Side-chain edits in a nanobody directed at CutA

The starting design is a 118-residue nanobody (VHH) modelled against the divalent-cation tolerance protein CutA from Sphingomonadaceae. All structures and binding outcomes here are computational estimates, and none has been measured.

Target sequence: MSDIALLQTTFGTAEEAEAVARVLVEEGLAACVNVMASCTSIFHWKDAVQTEVETPVLFKTSMARALALRDRLIELHSYDLPMIELWPAAATEDGARWIEETLAR

Starting nanobody: QVQLQESGGGLVQAGGSLRLSCAASGTDDDINLMGWYRQAPGKEREFVATITRRGTTIYADSVKGRFTISRDNAKNTVYLQMNSLKPEDTAVYYCAVYLRGPRGKLYWGQGTQVTVSS

Backbone model:
């Protein structure tokens, strides 16, 4: 069993989510990205509870590239303060190998 | 307010070329991604190309090898060089710019018509 890195954020539009996902795959920082169906985000901002539709995205990469992916995502994301979560996950040996081989290209 | 000025569309015969441009004005703010989308009659708007501030480019498979996206960061302008045009490329082309901010902002151009005749 081999660890991979998962990274999650949300974008204000599906168009941005897909554009950023394409860039991060092209730059060799993410091996796979799941752009998900929209979600309802409920949060407190500027003295009011806000309700917004957002597009969640899950990035899959290697442990070695996780921090570089995070830093590039912060740079590309249009939010001033994007919420980004990063955690290790146990993957199948074949899945982890695929991720390593994909990122080596 | 951000204003987008698109130009370069028109009528061209198959095999010809056009160069689209889109200049963003009204902001000194950081423009993140810039790109092009298109919408043919009766179809959904589709991705064409994206370019980052650092120059990474992404293309839809249908245009790869024929279209080239570029940008001039000093002028906040994105370009799309379209070569070897096909009738299937006929669409309204939209400039898209992503402006950094508290919740970000995606701005769309008004669209420019590209018509490729046989």
């Amino acid at each position: 069993m081999s660890d991979i890195a998962l990274l999650q954020t949300t974008f204000g539009t599906a168009e941005e989510a897909e554009a950023v996902a394409r860039v991060l795959v092209e730059e060799g920082l993410a091996a796979c990205v799941n752009v998900m169906a929209s979600c309802t985000s409920i949060f407190h901002w500027k003295d009011a509870v806000q309700t917004e539709v957002e597009t969640p995205v899950l990035f899959k990469t290697s442990m070695a590239r996780a921090l570089a992916l995070r830093d590039r995502l912060i740079e590309l994301h249009s939010y001033d303060l994007p919420m980004i979560e990063l955690w290790p996950a146990a993957a199948t040996e074949d899945g982890a190998r695929w991720i390593e081989e994909t990122l080596a290209r | 307010q951000v204003q987008l000025q698109e130009s370069g569309g028109g009528l061209v015969q198959a095999g010809g070329s056009l160069r689209l441009s889109c200049a963003a004005s009204g902001t000194d703010d950081d423009i993140n991604l810039m790109g092009w989308y298109r919408q043919a009659p009766g179809k959904e708007r589709e991705f064409v190309a994206t370019i980052t501030r650092r120059g990474t480019t992404i293309y839809a498979d249908s245009v790869k090898g024929r279209f080239t996206i570029s940008r001039d960061n000093a002028k906040n302008t994105v370009y799309l060089q379209m070569n070897s045009l096909k009738p299937e490329d006929t669409a309204v082309y939209y400039c898209a710019v992503y402006l950094r901010g508290p919740r970000g902002k995606l701005y769309w151009g008004q669209g420019t018509q590209v018509t490729v005749s046989s």

Numbering runs sequentially along each chain and follows no antibody scheme. The binder's CDR1 and CDR2 lie against a helical face that includes target Ala19, Val23 and Leu76, bordered by target Glu15, Glu16, Arg22, Glu26, Glu27, Arg72 and Glu75. CDR3 follows the target loop from His77 to Asp80 and reaches target Phe43 and Trp45. In the binder framework, Phe47 rests on target Arg22, while Tyr37, Arg45 and Trp108 meet target Glu15.

All edits are in the binder. Each candidate is built from and compared with the reference, the best design at that point, which is initially the starting design.

Candidate 1. T50V changes a CDR2 threonine that only grazes target Ala19 and Val23. Its binding outlook is likely neutral, and the reference stands. Valine is similar in shape and just as marginal, which suggests that the hydroxyl contributes little. Binder Arg45 and Tyr98 lose contact with target Glu15 at no evident cost.

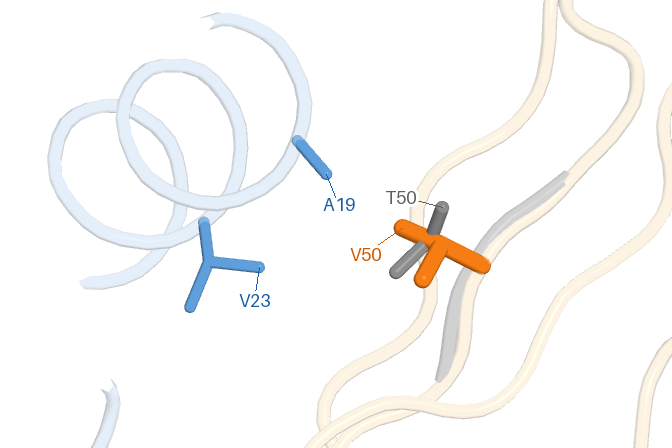
T50V near target Ala19 and Val23, with the old side chain in gray, the new one in orange and target residues in blue. Each close-up shows one of several predicted models, with close polar atoms joined by dashes; the text counts only contacts that most of the models share.

Candidate 2. R54P replaces a CDR2 arginine that forms a salt bridge with target Glu75 and lies against target Arg72 despite their like charges. Per the model, the edit probably lowers affinity sharply, and it is dropped. Proline makes no stable target contact. Binder Arg100 gains contact with target Ser78, while binder Arg45 loses its bridge to Glu15. The missing charge pair at Glu75 is a plausible cause, as is proline's restriction of the backbone.

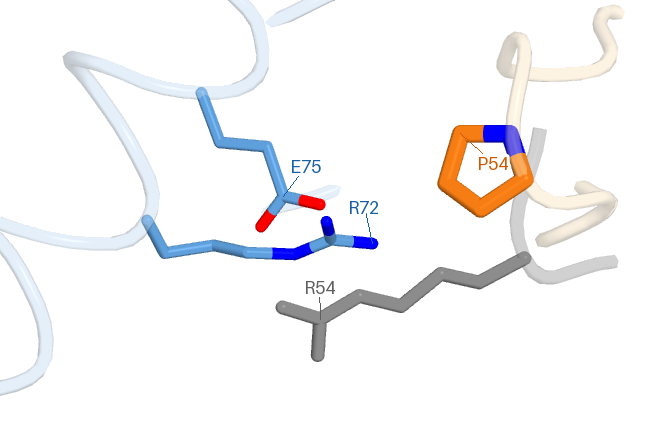
R54P with target Arg72 and Glu75.

Candidate 3. I58R and R103L are made together. In CDR2, Ile58 sits against target Arg22, Val23 and Glu26; in CDR3, Arg103 lies on target Phe43 and Tyr79 and pairs with target Glu54. The predicted call is much weaker binding, and neither edit is kept. The complex cannot be modelled reliably. A new positive charge beside Arg22 or the removal of a salt bridge could be responsible, but the effects cannot be separated.

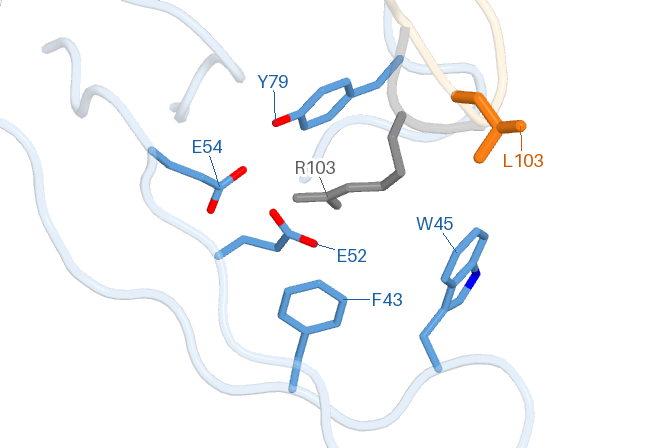
R103L laid onto the reference pose, with target Phe43, Trp45, Glu52, Glu54 and Tyr79.

Candidate 4. G101V alters a CDR3 glycine whose backbone hydrogen-bonds to that of target Ser78 and Asp80. Introduced into this binder, it is a large predicted setback and is discarded. No dependable pose emerges. Such close backbone pairing probably leaves no room for a branched side chain, or needs a conformation that favors glycine.

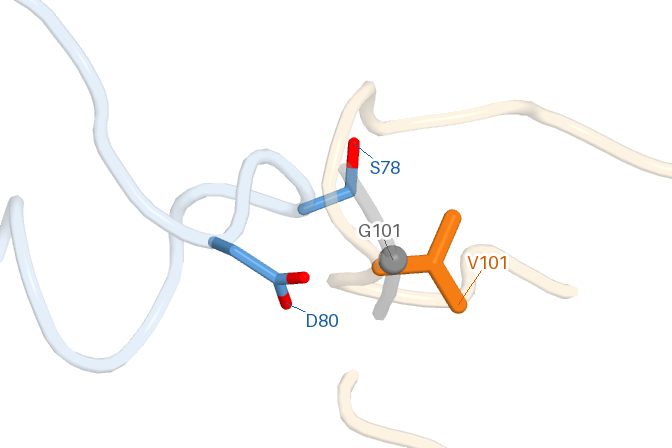
G101V laid onto the reference pose, with target Ser78 and Asp80.

Candidate 5. Y98H changes the CDR3 ring that rests on target Glu15 and Glu16. The binding outlook is likely strongly negative, so Tyr98 stays. The model leaves the binder's placement uncertain. Histidine is smaller and more polar, and may cover the nonpolar stems of these glutamates less well.

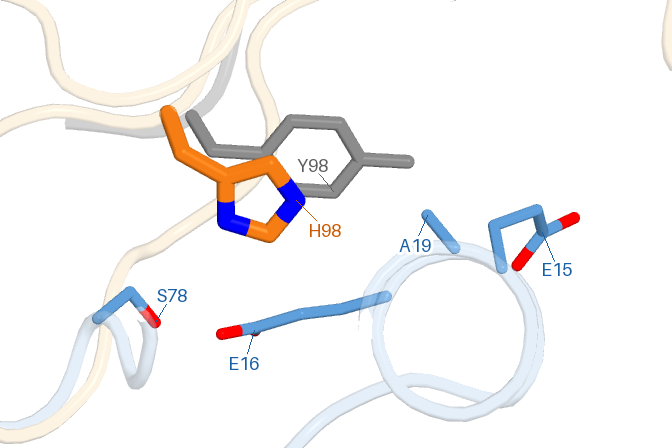
Y98H laid onto the reference pose, with target Glu15, Glu16, Ala19 and Ser78.

Candidate 6. G104P replaces a CDR3 glycine in faint contact with target Ser78 and Tyr79. According to the model, affinity probably falls steeply, and the reference is unchanged. No reliable binding geometry is found. Proline may prevent the loop from taking the shape that pairs it with the target.

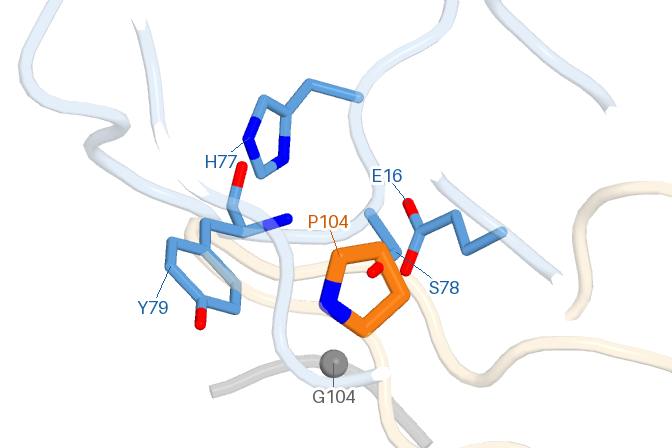
G104P laid onto the reference pose, with target Glu16, His77, Ser78 and Tyr79.

Candidate 7. L99V shortens a CDR3 residue that only brushes target Ser78. The prediction is enhanced binding, and this candidate becomes the reference. Valine is equally peripheral, so the contacts do not explain the gain. An effect on loop conformation is possible.

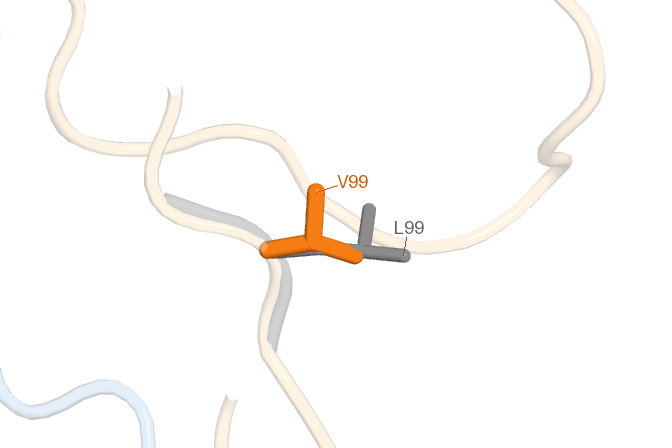
L99V, with no target residue close enough to be drawn.

Candidate 8. I58V trims the CDR2 isoleucine lying against target Arg22, Val23 and Glu26. In this binder it is a predicted improvement and is carried forward. Valine keeps the same partners. In CDR1, Leu33 gains contact with target Val20, and Asn32 recovers a hydrogen bond to the target Leu76 backbone seen in the starting design. The smaller side chain may let the binder settle closer to the helices.

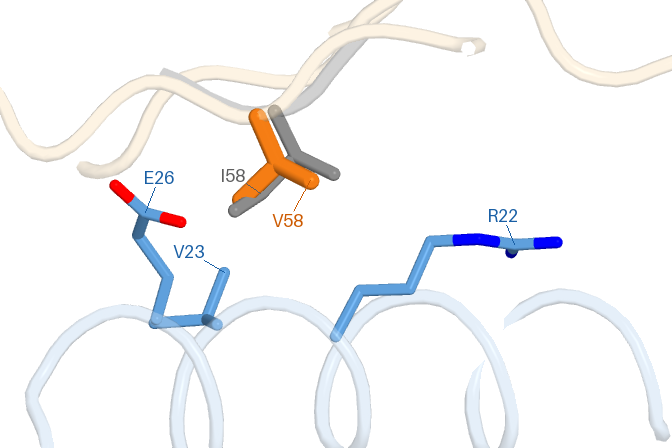
I58V with target Arg22, Val23 and Glu26.

Candidate 9. N32P and Y98F are combined. Asn32 hydrogen-bonds to the backbone of target Leu76 and His77, and Tyr98 rests on target Glu15 and Glu16. The binding outlook is likely positive, and both edits enter the reference. Pro32 trades the hydrogen bonds for nonpolar contact with Leu76, Phe98 stays on the glutamates, and binder Arg100 loses a bond to the target Ile74 backbone. Neither edit can be credited alone, but the asparagine's bonds and the tyrosine's hydroxyl appear dispensable.

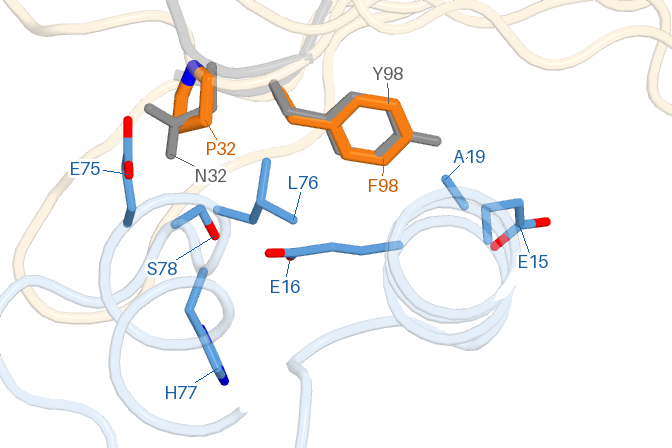
N32P and Y98F with target Glu15, Glu16, Ala19 and Glu75 through Ser78.

Candidate 10. L33V and T52N are made together. Leu33 covers target Ala19 and Val20, while Thr52 in CDR2 touches target Val23 and Leu76 and hydrogen-bonds to target Arg72. Per the model, the pair probably lowers affinity greatly, and it is set aside. No pose can be assigned with confidence. A shorter side chain and a more polar one might each cover this hydrophobic patch less well, though their shares are unknown.

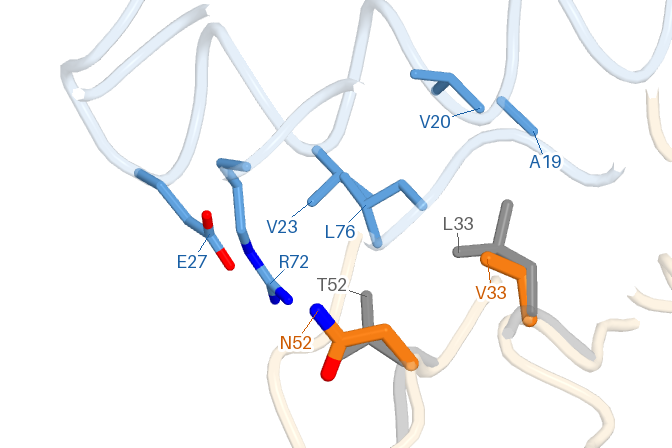
L33V and T52N laid onto the reference pose, with target Ala19, Val20, Val23, Glu27, Arg72 and Leu76.

Candidate 11. T57I changes a CDR2 residue that scarcely reaches target Glu26. The predicted call is essentially unchanged binding, and the edit is not adopted. Isoleucine is no more engaged, so its added hydrophobic surface presumably goes unused.

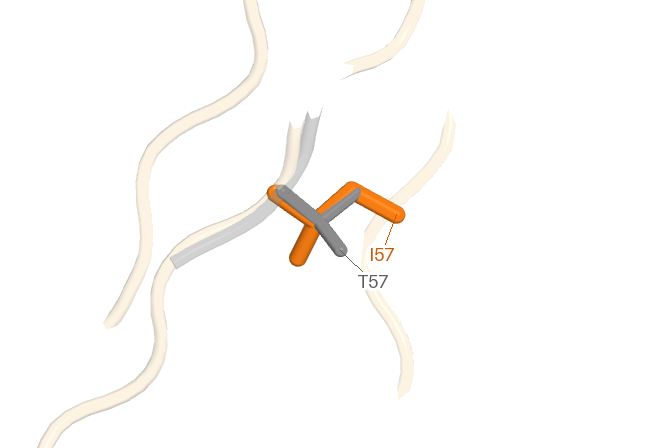
T57I, with no target residue near enough to be drawn.

Candidate 12. T52W and G104M enlarge two residues: Thr52, which meets target Val23, Leu76 and Arg72, and Gly104, which skirts target Ser78 and Tyr79. Together they are a large predicted setback, and neither is retained. Trp52 spreads over target Ala19, Val20, Val23 and Leu76 and bonds to the Leu76 backbone, while Met104 touches Ser78. Binder Tyr37, Thr50 and Thr56 gain contacts, but binder Pro32 leaves Leu76 and Leu33 leaves Ala19. The added bulk seems to displace existing packing, although either edit could account for the decline.

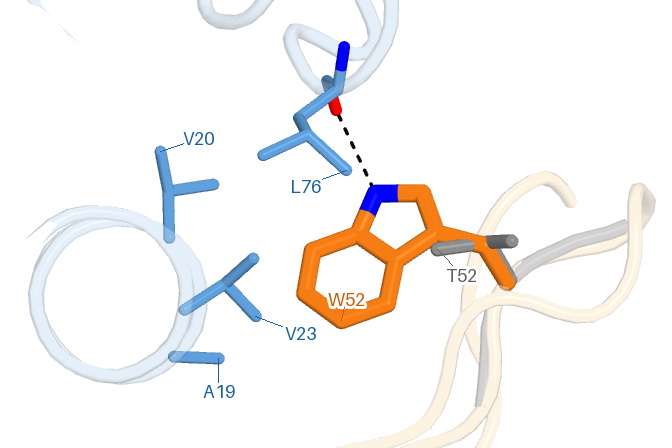
T52W with target Ala19, Val20, Val23 and Leu76, the old binder laid onto the new pose.

Candidate 13. R100N replaces a CDR3 arginine that hydrogen-bonds to the backbone of target Glu75 and His77 and lies against target Ser78. The binding outlook is likely negative, so Arg100 stays. Asparagine keeps only the Ser78 contact. It probably lacks the reach, and the helpful positive charge, to engage the carbonyls at the end of this helix.

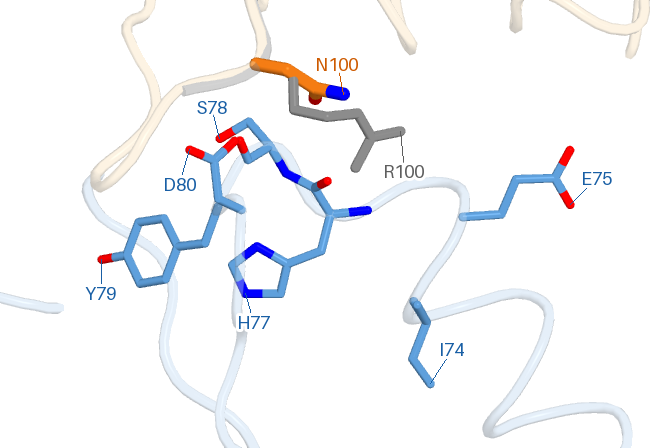
R100N with target Ile74, Glu75 and His77 through Asp80.

Candidate 14. P32R replaces the CDR1 proline resting on target Leu76. The model indicates that affinity is probably unaltered, and the reference stands. Arg32 contacts target Glu75, Leu76 and Ser78 and bonds to the backbone of Glu75 and His77. Binder Arg100 gives up those same bonds and its Ser78 contact, forming a salt bridge with target Asp80 instead. One arginine appears to take over the other's role without net gain.

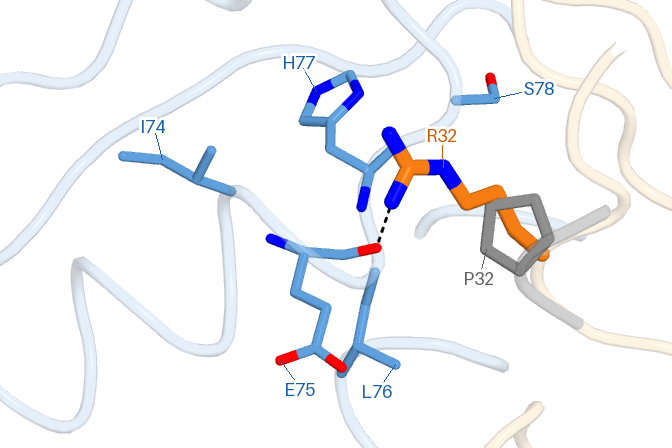
P32R with target Ile74 through Ser78.

Candidate 15. L33Y puts a ring in place of the leucine covering target Ala19 and Val20. The prediction is reduced binding, and the edit is dropped. Tyrosine keeps those partners, extends to target Leu76 and Glu16, and hydrogen-bonds to the latter. The added contacts do not explain the decline, though crowding or the cost of removing water from Glu16 could outweigh them.

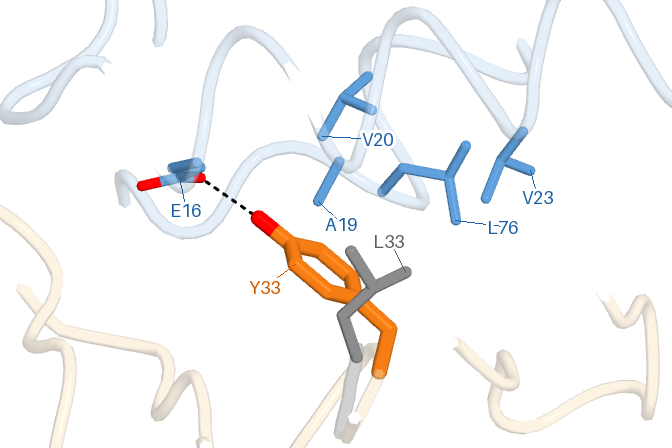
L33Y with target Glu16, Ala19, Val20, Val23 and Leu76.

Candidate 16. P32L again alters the residue on target Leu76. In this binder it is a predicted neutral change, and Pro32 remains. Leucine contacts target Ser78 instead, while binder Arg100 loses its own contact there. Proline, arginine and leucine fare alike, which suggests a permissive position.

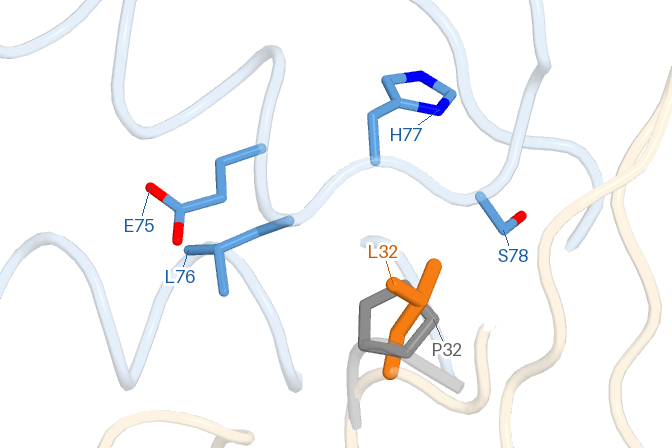
P32L with target Glu75 through Ser78.

Candidate 17. G104A adds a methyl group to the glycine skirting target Ser78 and Tyr79. The binding outlook is likely negative, and glycine is kept. Alanine makes firmer contact with both residues, to no apparent benefit. Taken with the proline and methionine candidates, this suggests that the loop needs glycine's flexibility or small size.

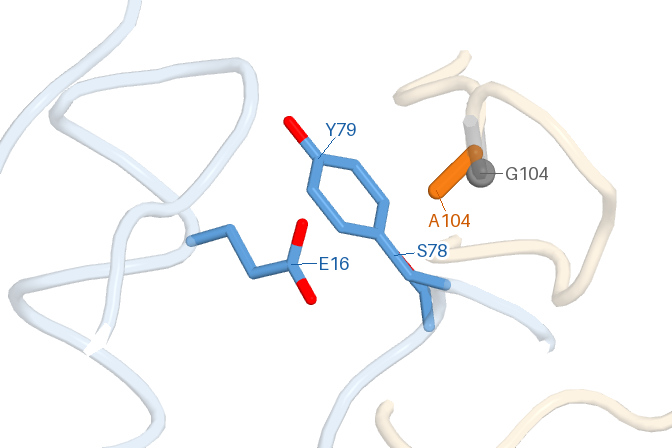
G104A with target Glu16, Ser78 and Tyr79.

Candidate 18. T50L enlarges the threonine that grazes target Ala19 and Val23. Per the model, it probably leaves affinity about the same, and it is not carried forward. Leucine reaches target Ala19 and Arg22, but binder Phe98 loses contact with target Glu15. These changes may offset each other, or, as valine also suggests, the position may matter little.

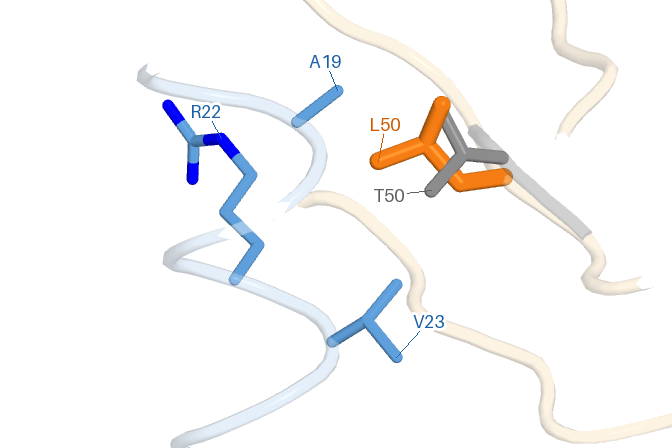
T50L with target Ala19, Arg22 and Val23.

Candidate 19. P32I and R54P are combined. Pro32 rests on target Leu76, and Arg54 lies against target Arg72 and pairs with target Glu75. The predicted call is reduced binding, so the reference stands. Ile32 contacts Leu76 and target Ser78, Pro54 hardly reaches Arg72, and binder Thr52 loses its hold on Arg72 and Leu76. R54P is the likelier cause, given its earlier effect alone, but P32I is not tested separately.

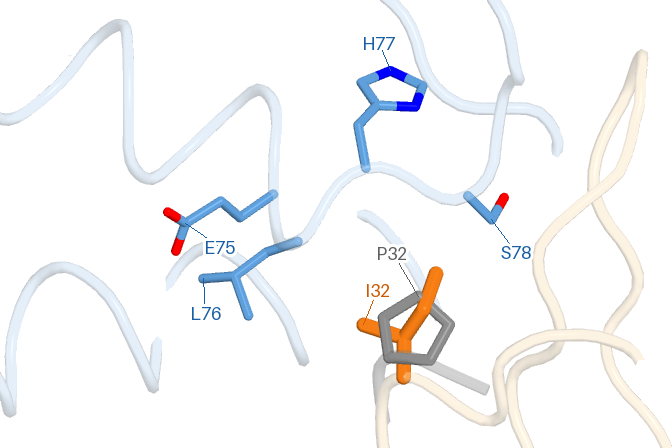
P32I with target Glu75 through Ser78.

The best design overall is candidate 9, which carries N32P, I58V, Y98F and L99V. Its interface is modelled with confidence, and it is predicted to bind far better than the starting design.

Final nanobody: QVQLQESGGGLVQAGGSLRLSCAASGTDDDIPLMGWYRQAPGKEREFVATITRRGTTVYADSVKGRFTISRDNAKNTVYLQMNSLKPEDTAVYYCAVFVRGPRGKLYWGQGTQVTVSS

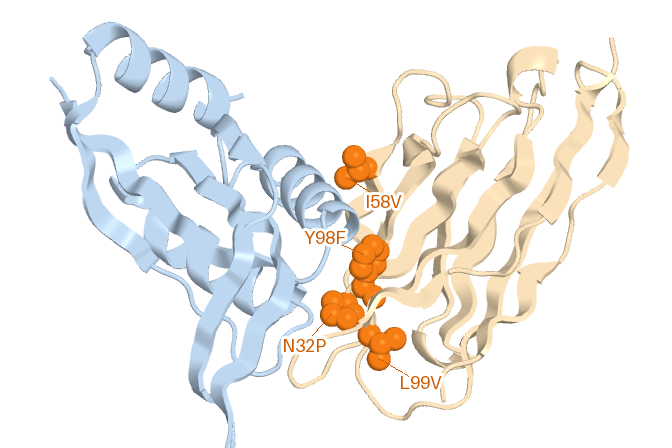
The final complex, with the target in pale blue, the binder in pale orange and the side chains that differ from the start as orange spheres.

On the helical face of CutA, the predictions favor modestly sized side chains. Binder Leu33, Thr52 and Val58 together cover target Ala19, Val20, Val23 and Leu76, and Phe98 lays a nonpolar ring across target Glu15 and Glu16. At the border, they favor long, positively charged residues: binder Arg54 for target Glu75, and Arg100 for the backbone of Glu75 and His77. Binder Arg103 lies on target Phe43, Trp45 and Tyr79, and Thr56 bonds to target Glu27, although neither is tested alone.

Along the target loop from Ser78 to Asp80, the predictions favor glycine at binder positions 101 and 104, with valine preferred to leucine at nearby position 99. Binder positions 32, 50 and 57 appear tolerant. They argue against replacing either glycine, and against tyrosine at 33, proline at 54, histidine at 98 and asparagine at 100. Changes to Thr52 also warrant caution, although they are seen only in pairs. Throughout, preserving the existing fit is favored over adding bulk to gain contacts.